# A minibinder against an isochorismatase-like protein

Target: MVDMQNDFAHDEGIFVKKWGKTNRWLKSIIPQCRSLLAAAREAEVATIHLRVINDVLRNPVSWHNFWGPPSCVVDGTWGAEFVDDLKPSEDEVVITKYTYDGFVDTQLDSVLKKVGIKTLVFAGADSDVCVRDTAAHGFALGYTPVFAGDALAADNEVAHTGVLQSFGEHYGKVVSTEEIVAVWRG

Starting binder: MSEREKRIEALVEEFFERNPDITDETFFQAVDDFFEIYEAELEDEDEEEISNEEALLVLKLLTKRHKRR

Here is the predicted structure of the unmutated complex.
């Protein structure tokens, strides 16, 4: 589950309230993401939650140069928290990242290896940014990515459609949430 | 719950008692340290590798115990 945080997806988040962006696409995938989490928990499929945090001491220089001073998903704010419907269970790992790529300077690869994971099912946002960078890195490390196409979103519909096509052509299967749930349920 | 699962829970509890200063920043190092201890104990008694299902259980129990602190 990638970056389903209040500042990106919630009506009261910074994307809508201060940046004038739409959360329509990210909000629309919440039901599908909730369905994936429920099915994964029932089937005892490992569930890992990624979050991005703005921290002036932790983010790379390129991030600061592009985004400027932290104003979104700032550590300790409600905006940095997961959306209520997609909160991690108390036994589910949370990986905090300070850039788009979930593998960079995190324990994600180490955790996946410890539990013997070979396949990564991706859901969340943004499909063309955080999901794209993490999936490409995971592929390069030898993981097989699978994309829950109706549980992925971006705030740019054209970019989202293009990246799903690229995923299917170069990295792994793009399938529906329903198809994944059916496999986990058996 | 199996006797093996009960033993894992007991080892997790003991580990946190011996390491009361684990923070969010040191948690994943603590996960690494626990897996080293548990693998050594498994090899001494059962001579079997940790299954992926057991490794997931260990990770879940460590995460849960850390969050309940």
């Amino acid at each position: 589950m990638v970056d389903m945080q209040n500042d990106f997806a919630h009506d009261e988040g910074i994307f809508v309230k201060k940046w004038g962006k739409t959360n329509r696409w990210l909000k629309s995938i919440i039901p599908q993401c909730r369905s994936l989490l429920a099915a994964a928990r029932e089937a005892e499929v490992a569930t890992i939650h990624l979050r991005v945090i703005n921290d002036v001491l932790r983010n790379p220089v390129s991030w600061h140069n592009f985004w400027g001073p932290p104003s979104c998903v700032v550590d300790g704010t409600w905006g940095a928290e997961f959306v209520d419907d997609l909160k991690p269970s108390e036994d589910e790992v949370v990986i905090t990242k300070y850039t788009y790529d979930g593998f960079v300077d995190t324990q994600l690869d180490s955790v996946l290896k410890k539990v013997g994971i070979k396949t990564l099912v991706f859901a969340g946002a943004d499909s063309d940014v955080c999901v794209r960078d993490t999936a490409a890195h995971g592929f390069a490390l030898g993981y097989t990515p699978v994309f829950a196409g109706d549980a992925l979103a971006a705030d740019n519909e054209v970019a989202h459609t293009g990246v799903l096509q690229s995923f299917g052509e170069h990295y792994g299967k793009v399938v529906s949430t329903e198809e994944i749930v059916a496999v986990w349920r058996g | 719950m199996s006797e093996r699962e009960k033993r894992i829970e007991a080892l997790v509890e003991e580990f946190f008692e011996r390491n009361p200063d684990i923070t969010d920043e040191t948690f994943f190092q603590a996960v690494d340290d626990f897996f080293e201890i548990y693998e050594a104990e498994l090899e001494d008694e059962d001579e079997e590798e940790i299954s992926n299902e057991e490794a997931l259980l260990v990770l879940k129990l460590l995460t849960k115990r850390h969050k309940r602190r």

The target was an isochorismatase-like domain-containing protein from an unclassified Planctomycetota bacterium, and the binder was a helical miniprotein of 69 residues. All structures and binding changes here were computed by a model that predicts each variant's interface, and none was measured.

The site on the target included a strand carrying Val93, Val94 and Ile95, and a helix presenting Gln107, Ser110, Val111, Lys114 and Val115. Around these lay loop residues: Glu44, Ala46, Arg58, Gly116 and an acidic stretch from Pro88 to Glu92. The binder met this surface with its helices 2 and 3. Each step was made on the baseline, meaning the best design up to that point.

## The acidic loop and the face of helix 2

Step 1 was K60L, and in this variant predicted recognition of the target was far poorer than in the baseline. The binder's Lys60, on helix 3, had rested against the target's Asp91. With leucine there, the model could not place the binder reliably. Leucine keeps some of lysine's hydrocarbon bulk but has no charge, so a plausible reading is that a positive side chain suited this acidic loop, even without a salt bridge. The starting design remained the baseline.

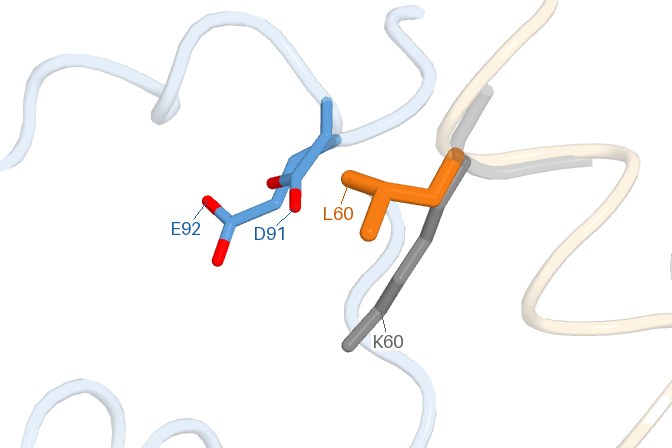
K60L overlaid on the baseline's pose near target Asp91 and Glu92, with the old side chain in gray, the new one in orange and target residues in blue. Each close-up shows one of several predicted models, with close polar atoms joined by dashes; the text counts only contacts that most of the models share.

Step 2 introduced F35K, and what came out was a decline in predicted binding. Phe35, on binder helix 2, had lain against the target's Lys114, and the lysine variant gave no dependable binding pose. An aromatic ring can cover the hydrocarbon stem of a lysine, whereas a second lysine brings a like charge close to it. Losing the ring, adding the charge or both could have been responsible. Phe35 stayed.

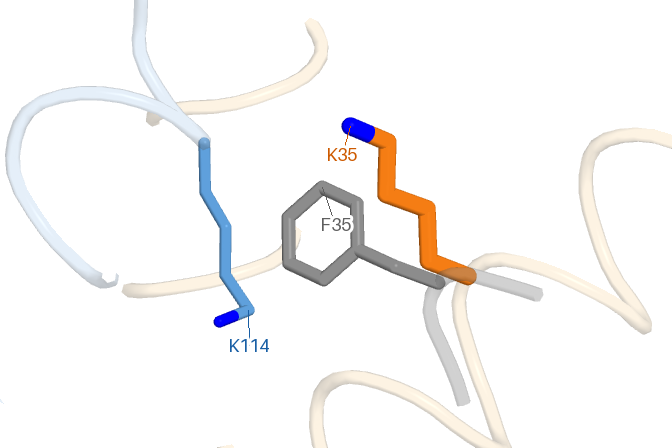
F35K on the binder, shown with target Lys114.

At step 3, the modeled complex suggested that E25D tightened binding relative to the baseline. The binder's Glu25, on helix 2, had formed a salt bridge with the target's Arg58, and Asp25 formed the same bridge. Aspartate is shorter by a methylene and may have held the charge in place with less flexibility, but the contacts alone did not explain the gain. E25D was carried forward.

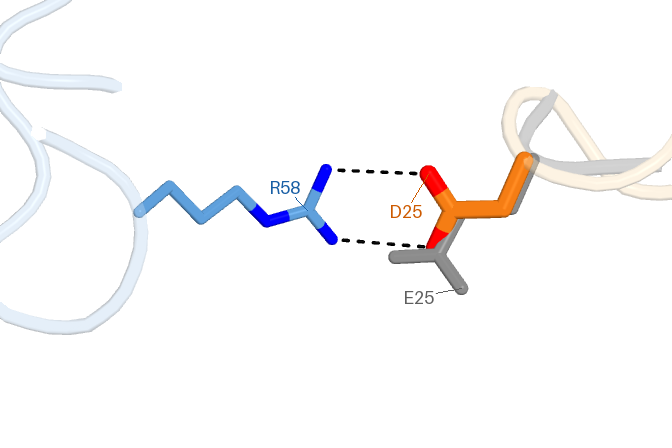
E25D on the binder, shown with target Arg58.

F35W, at step 4, was likely a setback. Tryptophan lay against the target's Lys114 just as the binder's phenylalanine had, and the larger ring found no additional partner. Since lysine had also fared worse here, the position seemed to depend on fit as well as on having a ring, although the contacts did not show what was lost. The baseline kept Phe35.

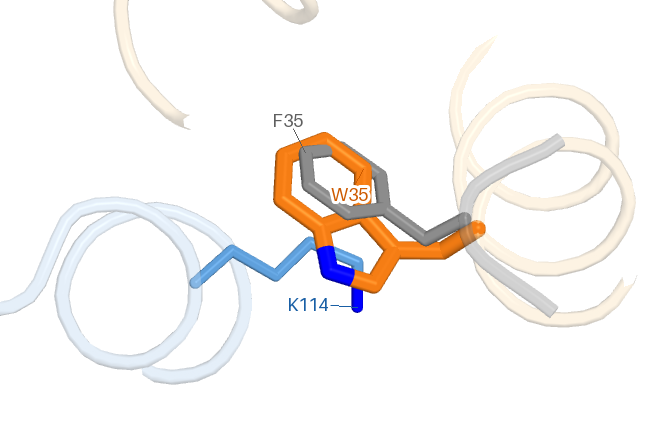
F35W on the binder, shown with target Lys114.

Step 5 was D32W, and the computed call was better. The binder's Asp32, on helix 2, had made a salt bridge with the target's Lys114. Trp32 gave that up, but spread along the target helix against Ser110, Val111 and Lys114, and hydrogen-bonded to Gln107. Tryptophan suits such a mixed surface because it combines a broad nonpolar face with an NH that can donate a hydrogen bond.

The surroundings shifted too. The target's Lys114 gained a salt bridge from binder Glu39 and a contact from binder Ala55. Meanwhile, binder Val31 lost touch with target Lys114, binder Leu59 with target Val115, and binder Thr63 with target Glu92. The broader coverage probably outweighed these losses, helped by the lysine finding another acidic partner. D32W joined E25D in the baseline.

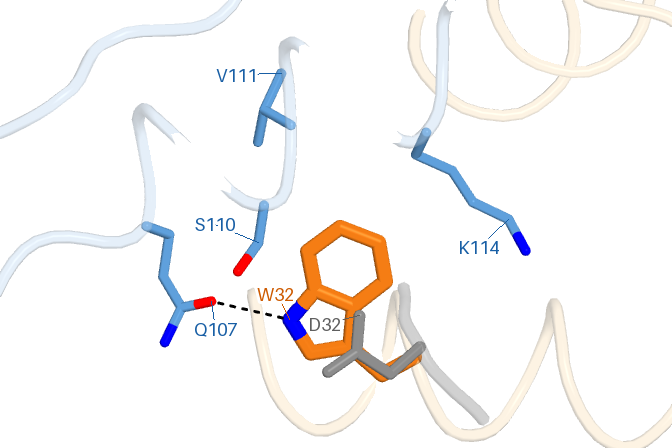
D32W on the binder, shown with target Gln107, Ser110, Val111 and Lys114.

## The middle of helix 3

When L59Q was applied at step 6, the expectation was that contact with the target would weaken sharply. The binder's Leu59 had sat against Val93 on the target strand, with the target's Val111 and Val115 nearby. The glutamine variant yielded no trustworthy pose. An amide among valines would give up water with little to hydrogen-bond to in return, which may explain the drop. Leu59 was retained.

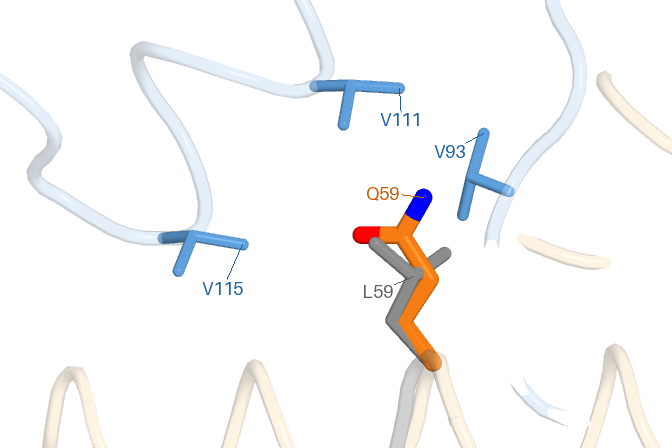
L59Q overlaid on the baseline's pose, with target Val93, Val111 and Val115.

In the K60E variant of step 7, predicted recognition was far poorer than in the baseline. The binder's Lys60 had still been touching the target's Asp91, and with glutamate the model could not settle on a placement. A carboxylate would be expected to repel this loop of acids. Because neutral leucine had also cost a great deal, repulsion was probably only part of it, and the lysine itself seemed to contribute. It stayed in place.

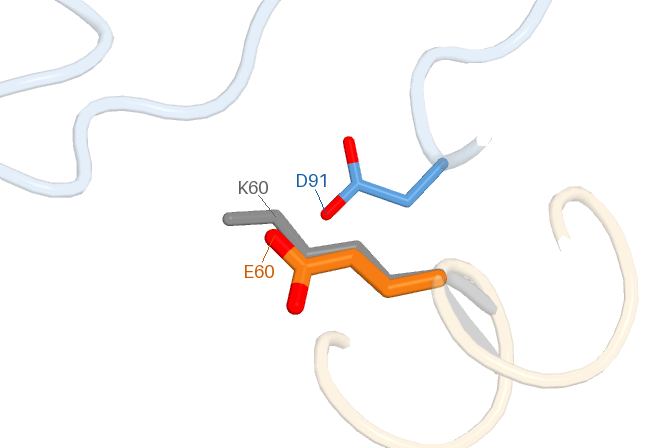
K60E overlaid on the baseline's pose, with target Asp91.

Introducing L56Y at step 8 gave no real shift in predicted binding. The binder's Leu56 had nestled against the target's Ala46 and Val115. Tyrosine kept both contacts and added a hydrogen bond to the backbone of target Thr47. Elsewhere, binder Ala55 lost its contact with target Lys114, and binder Arg68 no longer lay as closely against target Glu90. There was evidently room for a ring, but the gains and losses may have canceled. The substitution was not carried forward.

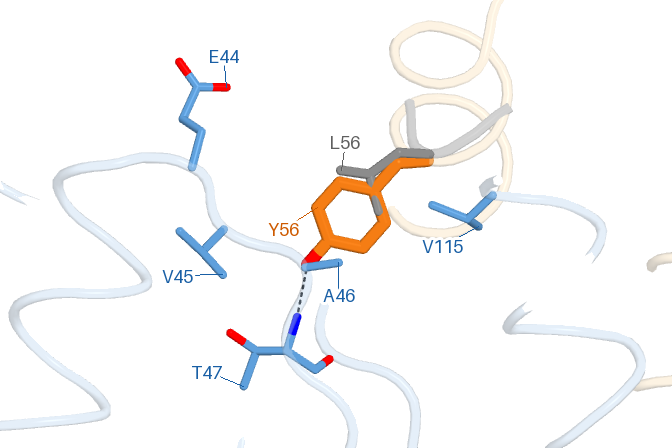
L56Y on the binder, shown with target Glu44, Val45, Ala46, Thr47 and Val115.

For step 9, the modeling suggested that L59F greatly loosened binding compared with the baseline. The binder's Leu59 had been in contact with the target's Val93, and no reliable complex emerged with phenylalanine. This substitution stayed hydrophobic, so polarity could not account for both it and the glutamine result. The space beside the target's valines appeared to require leucine's size and shape as well. Leu59 remained.

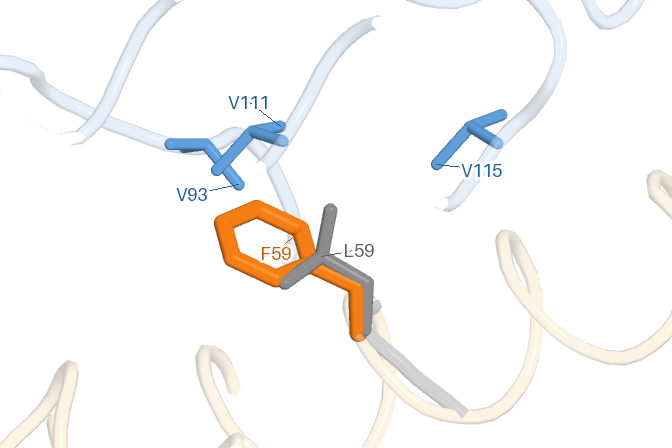
L59F overlaid on the baseline's pose, with target Val93, Val111 and Val115.

## Helix 2 and the C-terminal end of helix 3

E39P, at step 10, was likely a large setback. The binder's Glu39, on helix 2, had been paired with the target's Lys114 since Trp32 came in. Proline made no lasting contact with the target, and binder Ala55 and Leu56 also lost their contacts with target Lys114 and Val115, respectively. Proline both removes the charge and lacks the backbone NH that a helix relies on. The losses on neighboring helix 3 hinted at a wider distortion, so the drop could not be assigned to the salt bridge alone. Glu39 was kept.

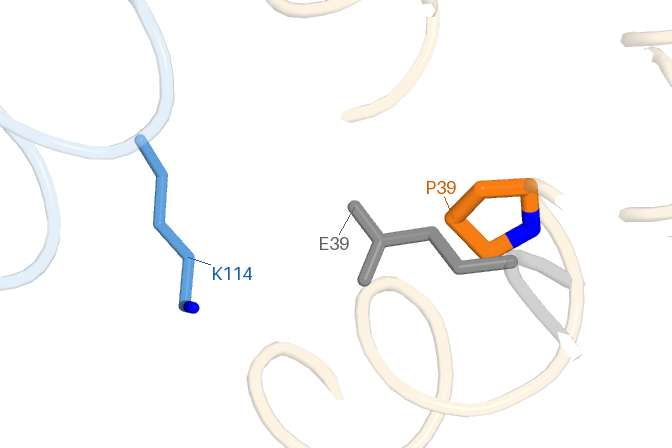
E39P on the binder, shown with target Lys114.

Step 11 was F28Y, and the computed call was far worse. The binder's Phe28, on helix 2, had sat among the target's Val93, Ile95, Gln107 and Val111, bridging the strand and the helix. With tyrosine, the binder's position became uncertain. The only addition was a hydroxyl, which suggested a snug, mostly nonpolar pocket with little room or bonding opportunity for it. The baseline did not change.

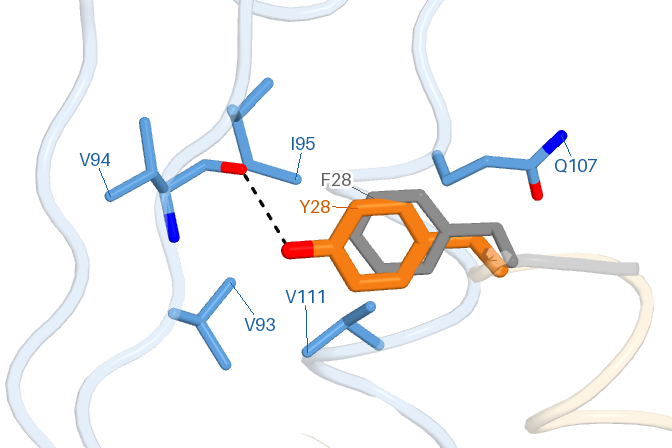
F28Y on the binder, shown with target Val93, Val94, Ile95, Gln107 and Val111.

When E43A, K67R and R69Q were applied together at step 12, contact with the target was expected to strengthen. Binder positions 43 and 69 lay in loops and had no consistent target contact before or after. The binder's Lys67, on helix 3, had touched the target's Glu90 and hydrogen-bonded to the backbone of Ser89 and Glu92. Arg67 kept all of this and also bonded to the backbone of Glu90. Elsewhere, binder Asn52 picked up contact with target Gly116, while binder Arg68 lost its close packing against target Glu90 but kept the salt bridge.

Arginine's guanidinium can donate hydrogen bonds in several directions, which suits a loop with exposed carbonyls. That made K67R an appealing explanation, but no variant isolated it, so the credit belonged to the set. All three substitutions entered the baseline.

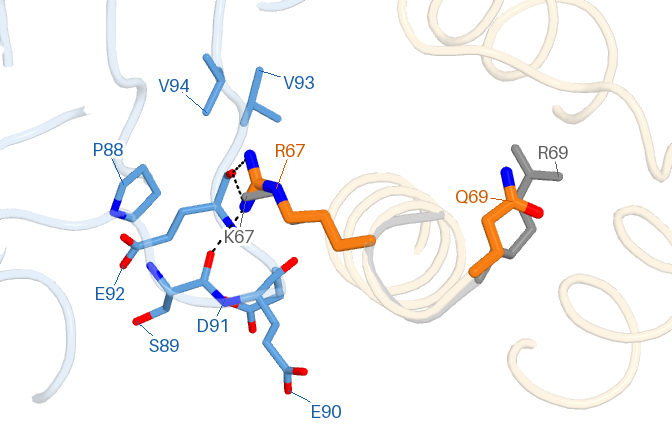
K67R and R69Q on the binder, shown with the target stretch from Pro88 to Val94.

In step 13's F28V variant, predicted recognition fell far below that of the baseline. The binder's Phe28 had been filling the space between the target's Val93, Ile95, Gln107 and Val111, and valine left the model without a convincing pose. Valine is nonpolar but much shorter, and it is less at home in a helix. Taken with the tyrosine result, this pointed to a pocket closely matched to phenylalanine, which was retained.

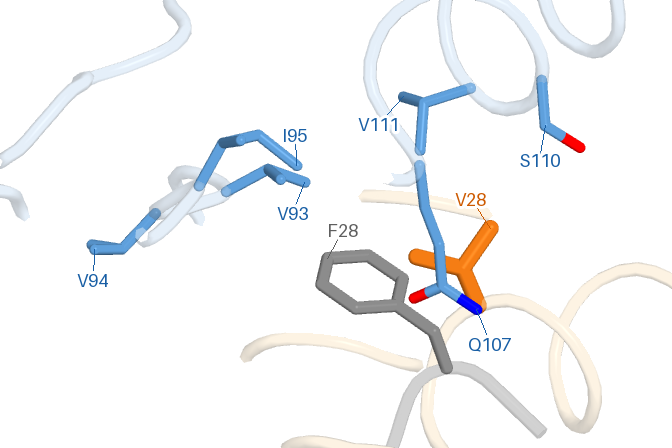
F28V on the binder, shown with target Val93, Val94, Ile95, Gln107, Ser110 and Val111.

Step 14 introduced D25S, L59E and R68K together, and the result was a steep decline in predicted binding. In the baseline, binder Asp25 and Arg68 had formed salt bridges with target Arg58 and Glu90, respectively, and binder Leu59 had touched target Val93. The variant could not be placed with any certainty. Serine removed a charge, glutamate put one among valines, and lysine kept a charge while changing its geometry. The earlier results at position 59 made L59E a suspect, but the effects could not be separated. None of the three was adopted.

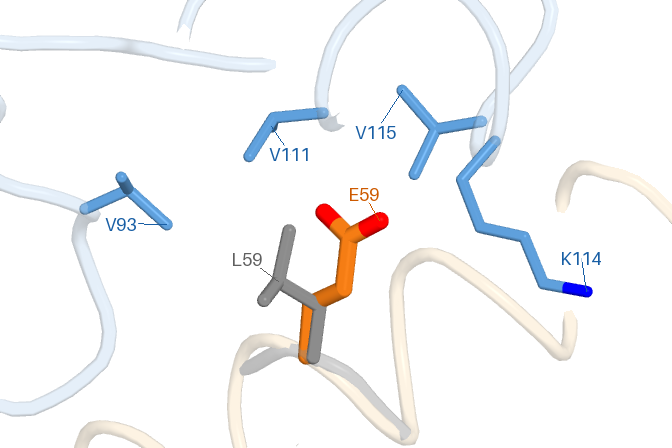
L59E overlaid on the baseline's pose, with target Val93, Val111, Lys114 and Val115.

At step 15, the modeled complex indicated that F35I loosened binding relative to the baseline. Isoleucine still touched the target's Lys114, as the binder's Phe35 had, so the contacts did not account for the difference. A branched aliphatic side chain may cover a lysine less well than a flat ring does. With lysine and tryptophan also worse, phenylalanine appeared to offer the best balance of size and chemistry among those tried, and it stayed.

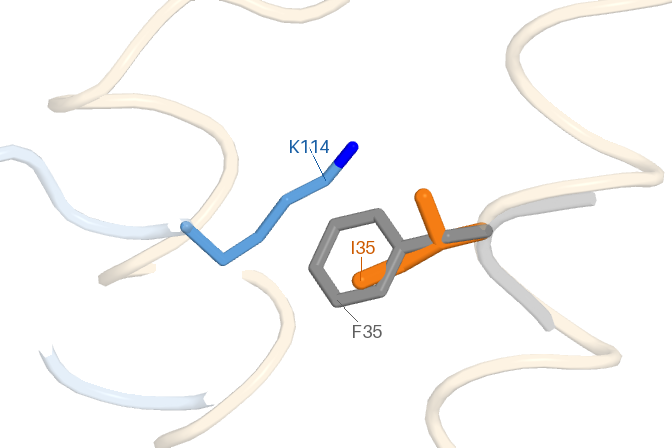
F35I on the binder, shown with target Lys114.

## The whole interface

The best design overall was the one from step 12, carrying E25D, D32W, E43A, K67R and R69Q. Its predicted binding was far better than that of the starting design, and its interface was modeled with confidence.

Final binder: MSEREKRIEALVEEFFERNPDITDDTFFQAVWDFFEIYEAELADEDEEEISNEEALLVLKLLTKRHRRQ

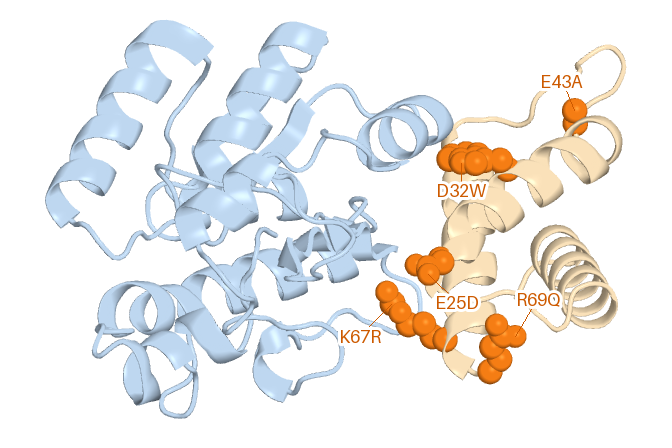
The final complex, with the target in pale blue, the binder in pale orange and the side chains that differ from the start as orange spheres.

At the nonpolar center, the predictions favored closely fitting side chains: binder Phe28 between the target's strand and helix, and binder Leu59 against target Val93. Binder position 56, over target Ala46 and Val115, accepted leucine or tyrosine about equally. Along the target helix, they favored a tryptophan at binder position 32 reaching from Gln107 to Lys114, with binder Phe35 and Glu39 also meeting that lysine.

At the edges, the predictions favored complementary charge. Aspartate did better than glutamate at binder position 25, opposite target Arg58. The target's acidic loop was best served by a design with Lys60, Lys64, Arg67 and Arg68, although only Lys60 was tested on its own.

The changes to avoid, as modeled, were resizing or adding polarity to binder Phe28 or Leu59, exchanging Phe35 for lysine, tryptophan or isoleucine, removing or reversing the charge of Lys60, and putting proline into helix 2 at position 39.